# Designing a minibinder against a DUF1902 domain-containing protein

Our target is a DUF1902 domain-containing protein from Pseudomonadota.

Target sequence: MNPVIVVKAAFDAEAGVWIIESSDVHGLRIEAPTLEALVERIPVAIQDLLGTDLSDDALIDTPIEVIAHAGTRVRLSLAA

Starting minibinder: SNFRLFTIFLRLSIDVEMENLSEKESEKEAEIIRKELAKRYGVSEENVTPEPVRAGSGGKTSWKVTVVTVRKYYVKNN

Computed backbone of the complex, before any changes:
Amino acid sequence: MNPVIVVKAAFDAEAGVWIIESSDVHGLRIEAPTLEALVERIPVAIQDLLGTDLSDDALIDTPIEVIAHAGTRVRLSLAA
Amino acid sequence: SNFRLFTIFLRLSIDVEMENLSEKESEKEAEIIRKELAKRYGVSEENVTPEPVRAGSGGKTSWKVTVVTVRKYYVKNN
Repeated sequence: MNPVIVVKAAFDAEAGVWIIESSDVHGLRIEAPTLEALVERIPVAIQDLLGTDLSDDALIDTPIEVIAHAGTRVRLSLAA
Repeated sequence: SNFRLFTIFLRLSIDVEMENLSEKESEKEAEIIRKELAKRYGVSEENVTPEPVRAGSGGKTSWKVTVVTVRKYYVKNN
């Protein structure tokens, strides 16, 4: 049974970037200006950290659950 | 094949503080939030679900917004 890799991400408001808060994969460190960019970098970084274990099947799906959290402010316009 | 497949299941939760608070919620407020947060976080509006969150006592409201996406990435083997 292959467990799902869990990665937790958060927006660091002081730095203005998304960061990895925690990860099942040790050493995973990514900073990105958008969540989309962070998510795009996760598979490559995980493969770089773990890539020596895939001897004969490049099509085996590696599921990753990304749990992300942010707080933000939205300005509402009063139309009337 | 020289590629490894990753399936990313994204669950994004956003706590929204409202500036210029409205006395009541409306579909217009939800739509403004949906459009703004989709733009802000780079996701499709259809994957964004805003829900008003009632404060315990009183009429003050904030929003909780959930984004759920699934995307496949193919990465070249080293």

Every structure and binding effect here comes from a computer model, not from measurement.

## The two ends of the binder's first strand

Round 1 gives the binder proline in place of Leu5 and isoleucine in place of Leu21, and the pair is predicted to improve binding. Proline keeps the leucine's contact with target Asp61 and its backbone hydrogen bond to target Thr62. In the loop beyond the strand, Ile21 reaches target Leu78, where Leu21 had no regular partner. Binder Arg4 also gains a hydrogen bond to target Gln47. We can't divide the credit, and both mutations enter the parent, the design we build on.

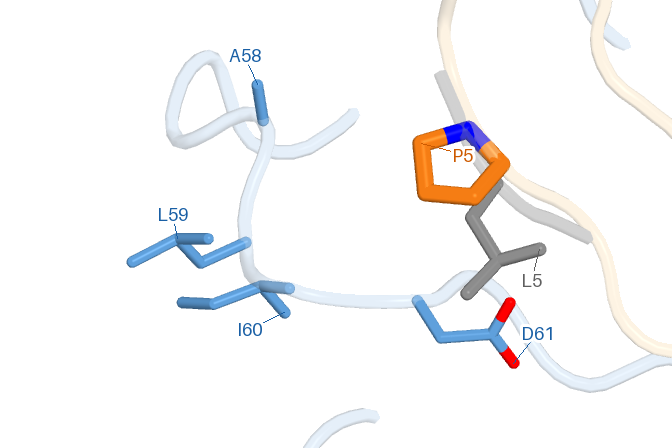
Proline in place of binder Leu5 near target Ala58 to Asp61, with the old side chain gray, the new one orange and target residues blue. Throughout, dashed lines are the polar contacts of just the one model drawn; some don't hold up in repeat predictions, and the text doesn't count them.

Round 2, with isoleucine in place of Val16 and tyrosine in place of Ile21, underperforms the parent in silico. Binder residue 16 now meets target Val74 as well as Leu76, but Tyr21 loses target Leu78, which binder Glu29 touches instead. Perhaps an aliphatic chain fits position 21 better than a ring.

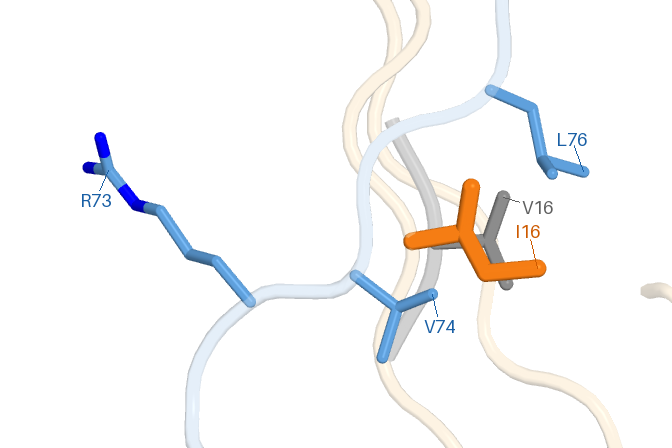
Isoleucine in place of binder Val16, beside target Arg73, Val74 and Leu76.

## Side chains along the first strand

In round 3 we have isoleucine in place of Phe6 and tyrosine in place of Lys76, and the design is far less likely to bind, by the model. In the parent, Phe6 lies against target Pro43, Leu54, Thr62 and Ile64, while Lys76 only grazes target Gln47. The variant can't be placed reliably, so its contacts are unknown, but losing that well-surrounded ring is a plausible cause.

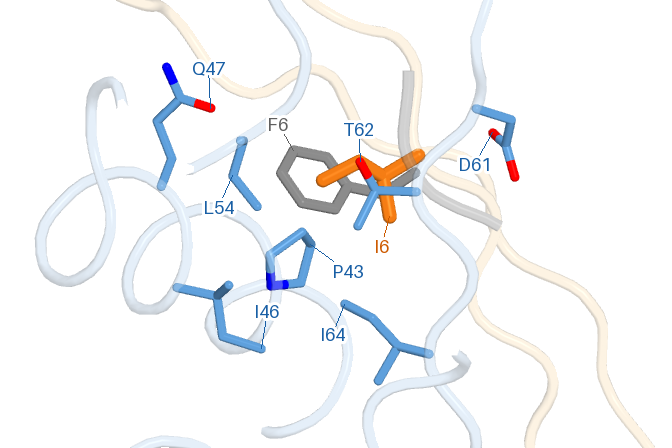
Isoleucine in place of binder Phe6, laid onto the parent's pose near target Pro43, Leu54, Thr62 and Ile64.

Round 4 brings lysine in place of Phe6 and isoleucine in place of Leu12, which the calculation strongly disfavors. Again, no dependable arrangement emerges. Lysine would bring a charge into largely nonpolar surroundings, and isoleucine, branching nearer the backbone, may not reproduce leucine's fit against target Trp18, Leu35, Ala68 and His69. Either could be responsible.

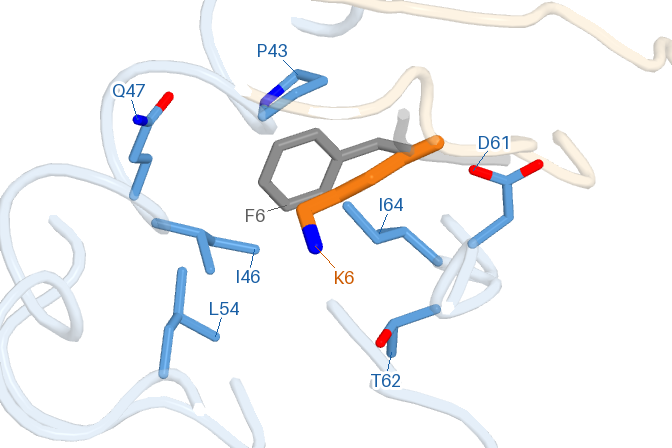
Lysine in place of binder Phe6, with target Pro43, Ile46, Leu54 and Ile64.

With leucine in place of Arg4 and alanine in place of Ser13, round 5 is predicted to impair binding. Ala13 keeps serine's backbone bonds to target Ala68 and Ala70. Arg4, though, hydrogen-bonds to target Gln47 and the backbone of Ser55, which a leucine side chain cannot do. Leu4 settles against target Ile60, and binder Pro5 and Phe6 lose their hold on target Thr62. That suggests the arginine helps fasten this end of the strand.

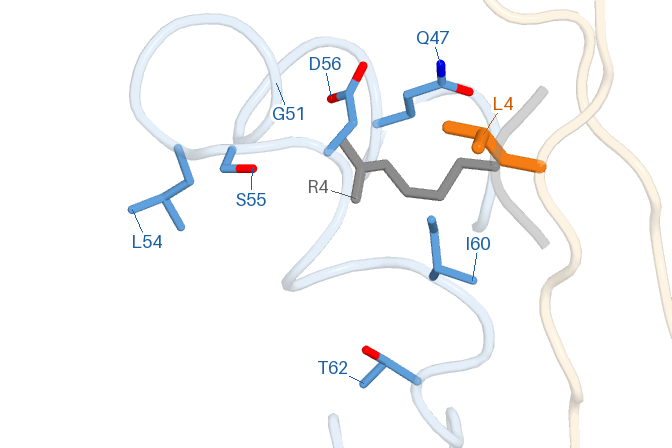
Leucine in place of binder Arg4, near target Gln47, Leu54, Ser55 and Ile60.

## The binder's first helix and third strand

Round 6 puts isoleucine in place of Glu29 and serine in place of Arg40, and the result outperforms the parent in silico. Neither helix position does much directly: Ile29 picks up a faint contact with target Val74, and Ser40 gives up arginine's faint contacts with target Val74 and Leu76. Elsewhere, binder Glu19 gains contact with target Arg73 and a backbone bond to Val74. Binder Ile21 also reaches that valine, although Met18 leaves target Leu76. The benefit may therefore be indirect, through better seating of the strand's far end. Both mutations join the parent.

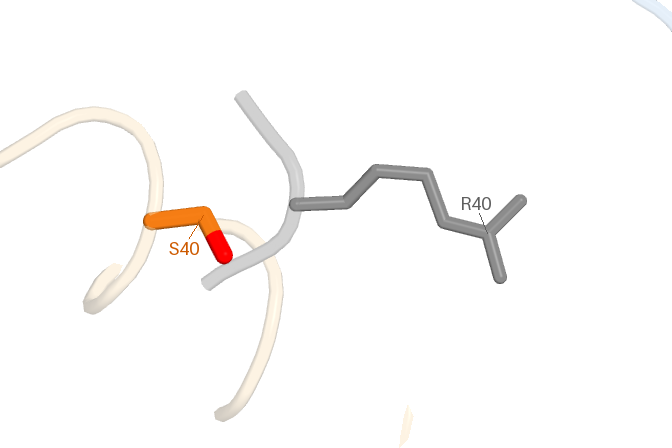
Serine in place of binder Arg40, with the old binder laid onto the new pose and no target residue near enough to draw.

Round 7, with threonine in place of Ala55 and arginine in place of Tyr73, is predicted to destabilize the complex severely. The model finds no trustworthy placement for it. In the parent, Ala55 sits in a loop without a lasting target contact, whereas Tyr73 covers Val39, Glu40 and Pro43 on the target's helix. Arginine is probably a poor substitute for that aromatic surface.

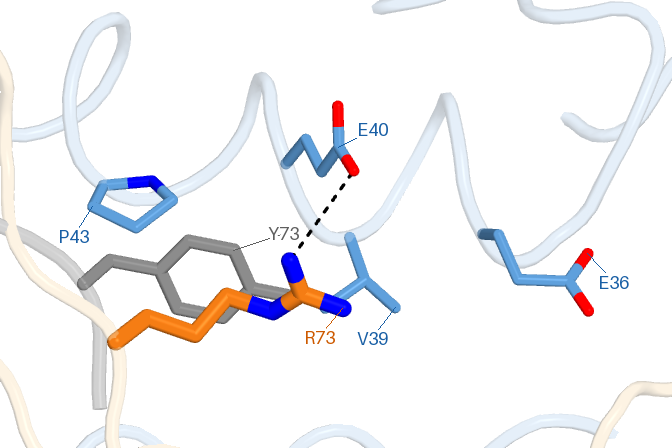
Arginine in place of binder Tyr73, by target Glu36, Val39, Glu40 and Pro43.

For round 8, take phenylalanine in place of Val67 and arginine in place of Lys72: the calculation heavily disfavors them. Yet Arg72 turns lysine's glancing contact with target Asp61 into a salt bridge, and neither residue at 67 engages the target. Other contacts shift both ways, with binder Glu19 losing its backbone bond to target Val74. The contacts don't explain so large a setback.

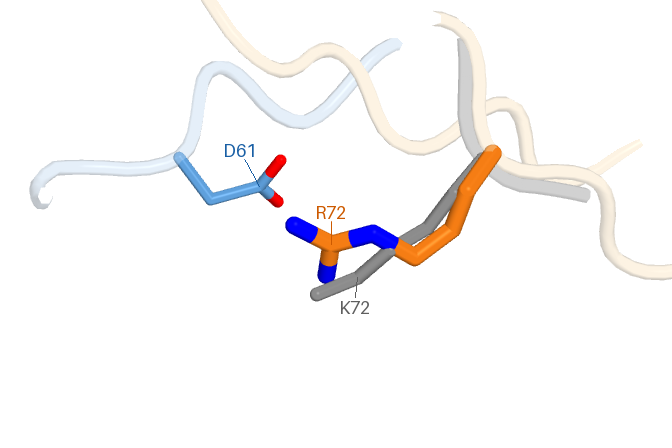
Arginine in place of binder Lys72, beside target Asp61.

## Along the paired strands

Round 9 has tyrosine in place of Phe9 and glutamate in place of Asp15, and predicted binding is essentially unchanged. Position 9 keeps its backbone bonds to target Ile64 and Val66, and position 15 keeps those to target Ala70 and Thr72. Both work mainly through the backbone, which may be why similar side chains are tolerated. The parent stays.

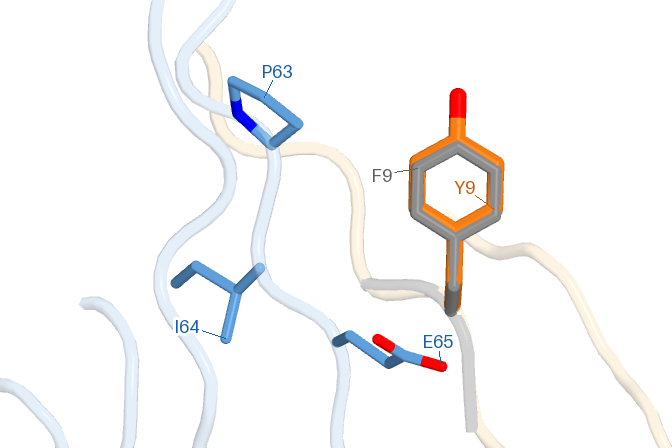
Tyrosine in place of binder Phe9, alongside target Pro63, Ile64 and Glu65.

In round 10, histidine in place of Glu19 and arginine in place of Asn20 make the design less likely to bind, by the model. Glu19 forms salt bridges with target Arg73 and Arg75 and a backbone bond to Val74, while binder Asn20 just brushes target Arg75 and Leu76. Neither replacement holds a contact. Removing a negative charge and adding a positive one likely suits this basic stretch poorly.

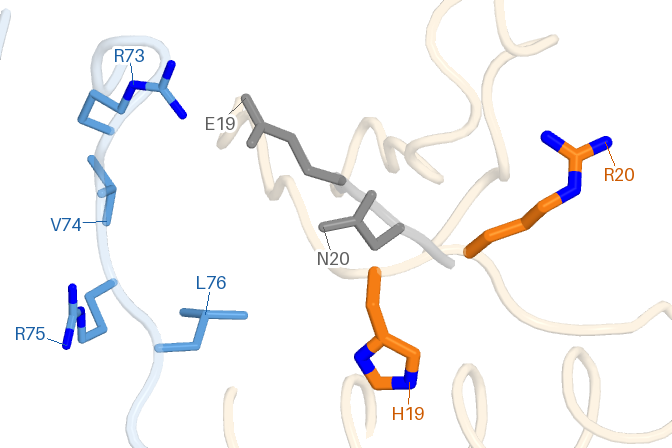
Histidine in place of binder Glu19 and arginine in place of Asn20, near target Arg73 to Leu76.

Round 11 introduces tyrosine in place of both Ile8 and Asp15, and is predicted to impair binding greatly. The variant has no reliable bound structure. In the parent, Asp15 contributes backbone bonds, while Ile8 nestles among target Val39, Pro43, Ile64 and Val66, between helix and strand. A large ring with a polar tip may not fit there, though we can't rule out Tyr15.

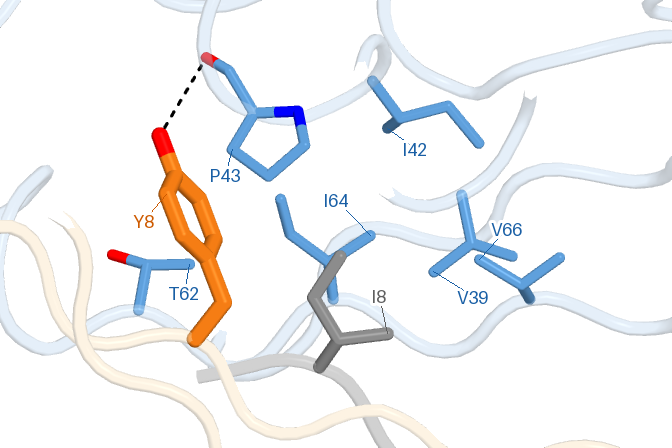
Tyrosine in place of binder Ile8, among target Val39, Pro43, Ile64 and Val66.

Round 12, with aspartate in place of Phe9 and methionine in place of Leu12, underperforms by a wide margin in silico. Its position on the target is uncertain too. Aspartate is a poor strand former and might disturb the pairing with target Ile64 and Val66, which tyrosine preserves. Flexible methionine might also fit less snugly than leucine against target Trp18, Leu35 and Ala68.

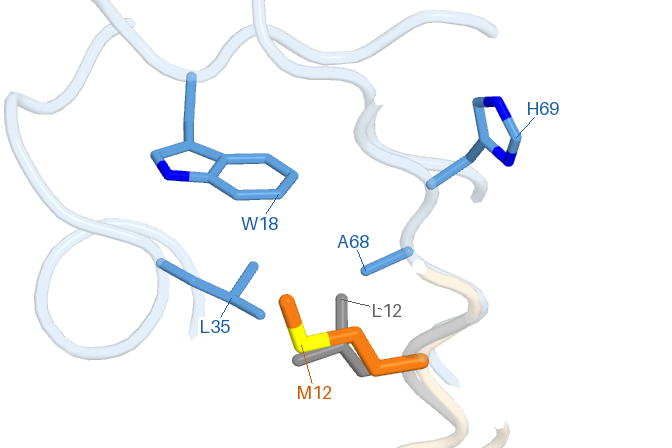
Methionine in place of binder Leu12, with target Trp18, Leu35, Ala68 and His69.

## Around the target's Thr62 and neighboring helix

Serine in place of Arg4 and asparagine in place of Thr7 make round 13 much less likely to bind, by the model. The short serine loses arginine's hydrogen bonds to target Gln47, Leu54 and Ser55, and only skims Ile60. Binder Asn7 keeps the backbone bond to target Ile64 but loses threonine's bonds to Asp61 and Thr62. As in round 5, this end of the strand seems to loosen, and asparagine's weaker preference for strands may add to that.

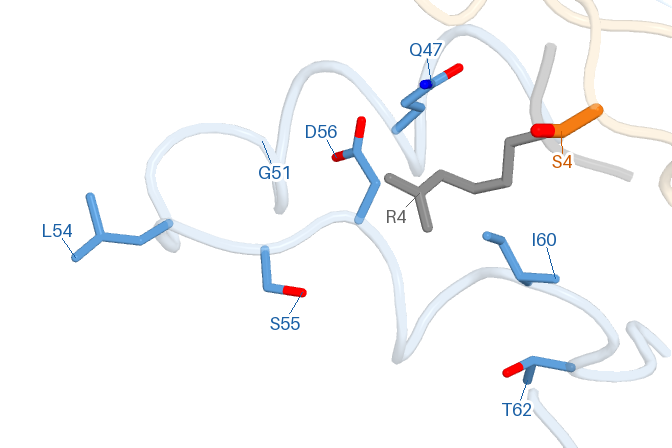
Serine in place of binder Arg4, near target Gln47, Leu54, Ser55 and Ile60.

Round 14 combines leucine in place of Pro5 with arginine in place of Tyr73, and is strongly disfavored by the calculation. Leu5, our starting residue, keeps the backbone bond to target Thr62 and touches Asp61. Binder Arg73 makes a salt bridge with target Glu40 and still meets Pro43, but loses Val39. Both designs carrying this arginine fare very poorly, so the charge pair probably can't replace the ring, although neither round tests it alone.

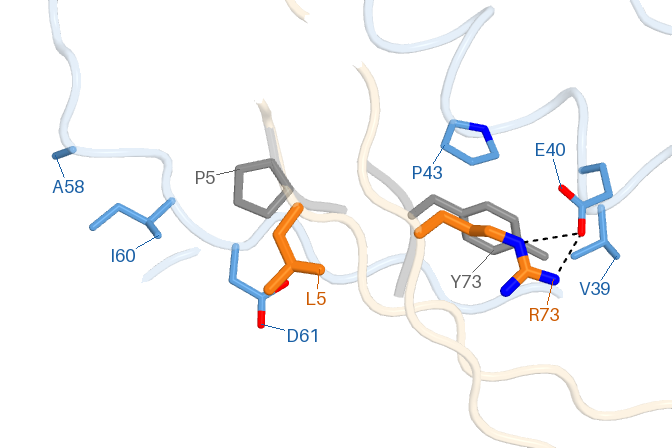
Leucine in place of binder Pro5 and arginine in place of Tyr73, with target Val39, Glu40, Pro43 and Asp61.

In round 15, tryptophan in place of Ser1 and isoleucine in place of Phe6 are predicted to destabilize the complex. Trp1 loses only a marginal contact with target Ala58. Ile6 retains target Pro43 and Ile64 but not Leu54 or Thr62, and binder Pro5 and Thr7 lose their backbone bonds to that threonine. The setback is smaller than in round 3, but both suggest that position 6 needs phenylalanine's reach as well as its hydrophobicity.

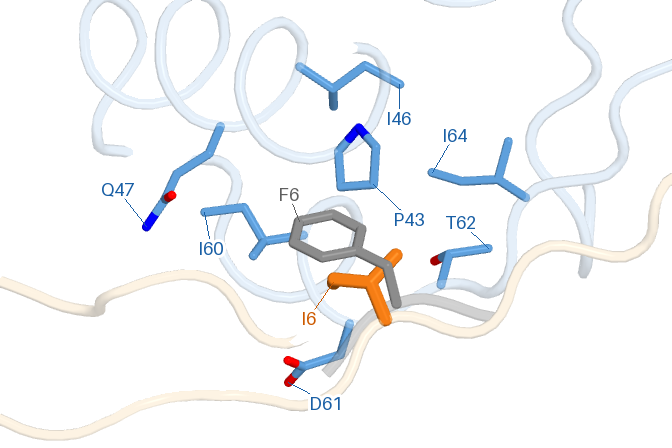
Isoleucine in place of binder Phe6, near target Pro43, Thr62 and Ile64.

## Toward the target's C terminus

Round 16, with tyrosine in place of Phe9 and alanine in place of Val16, underperforms in silico. Tyr9 keeps its backbone bonds and adds contact with target Pro63. Residue 16 trades target Thr72 for Leu76, while binder Glu17 and Glu19 lose backbone bonds to target Thr72 and Val74, respectively. Since Tyr9 is tolerated in round 9, suspicion falls on the alanine. Isoleucine at 16 also appears in a disfavored pair, so valine's particular shape may matter.

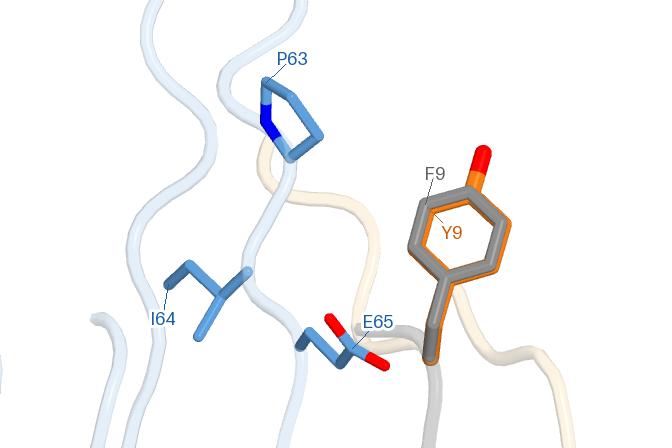
Tyrosine in place of binder Phe9, next to target Pro63, Ile64 and Glu65.

Round 17 puts asparagine in place of Glu17 and methionine in place of Ile21, and the design is about as likely to bind as the parent, by the model. Asn17 loses the salt bridge to target Arg73 but keeps the backbone bonds to Thr72 and Val74. Binder Met21 retains target Val74 and Leu76 and adds Arg75. The mutations may each be neutral, or they may cancel. Neither is kept.

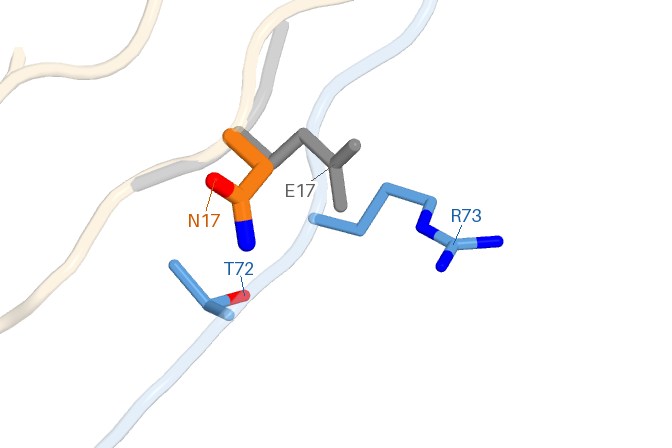
Asparagine in place of binder Glu17, beside target Thr72 and Arg73.

## The interface as a whole

The best design comes from round 6, and it is predicted to bind better than the start. It carries proline in place of Leu5, isoleucine in place of both Leu21 and Glu29, and serine in place of Arg40.

Final sequence: SNFRPFTIFLRLSIDVEMENISEKESEKIAEIIRKELAKSYGVSEENVTPEPVRAGSGGKTSWKVTVVTVRKYYVKNN

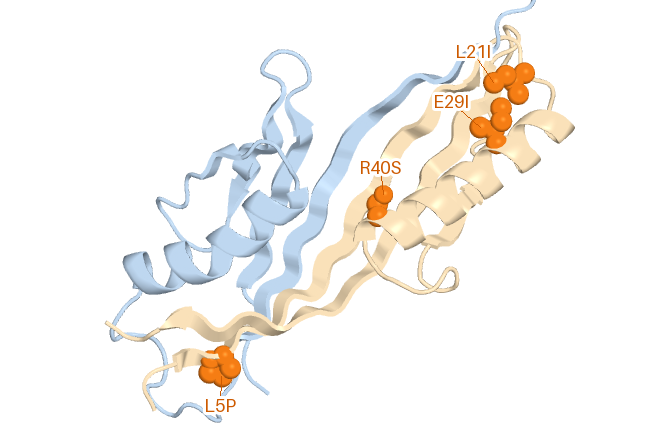
The final complex, with the target pale blue, the binder pale orange and side chains that differ from the start as orange spheres.

So what does this target want? Because the mutations come in pairs, our reading of single positions is inference. The predictions favor a long binder strand paired with the target's backbone from Thr62 to Val74. Along it, they favor well-fitted hydrophobic side chains: an aromatic ring at binder position 6, and aliphatic chains like Ile8 and Leu12. From the third strand, they favor Tyr73 against the target's helix. Binder Leu10 and Val75 add nonpolar contacts, and Arg71 pairs with target Glu36, though none of these three is varied.

At one end of the strand, the predictions favor the hydrogen bonds of binder Arg4 and Thr7. At the other, they favor valine at 16, an acid at 19 facing target Arg73 and Arg75, and isoleucine or methionine at 21. Modest changes at binder positions 9, 15 and 17 appear tolerated while the backbone pairing holds.

The predictions argue against charge at binder positions 6, 9 and 73, bulky rings at 8 and 21, and shorter side chains at 4. They also give no reason to trade existing packing or strand pairing for a new salt bridge.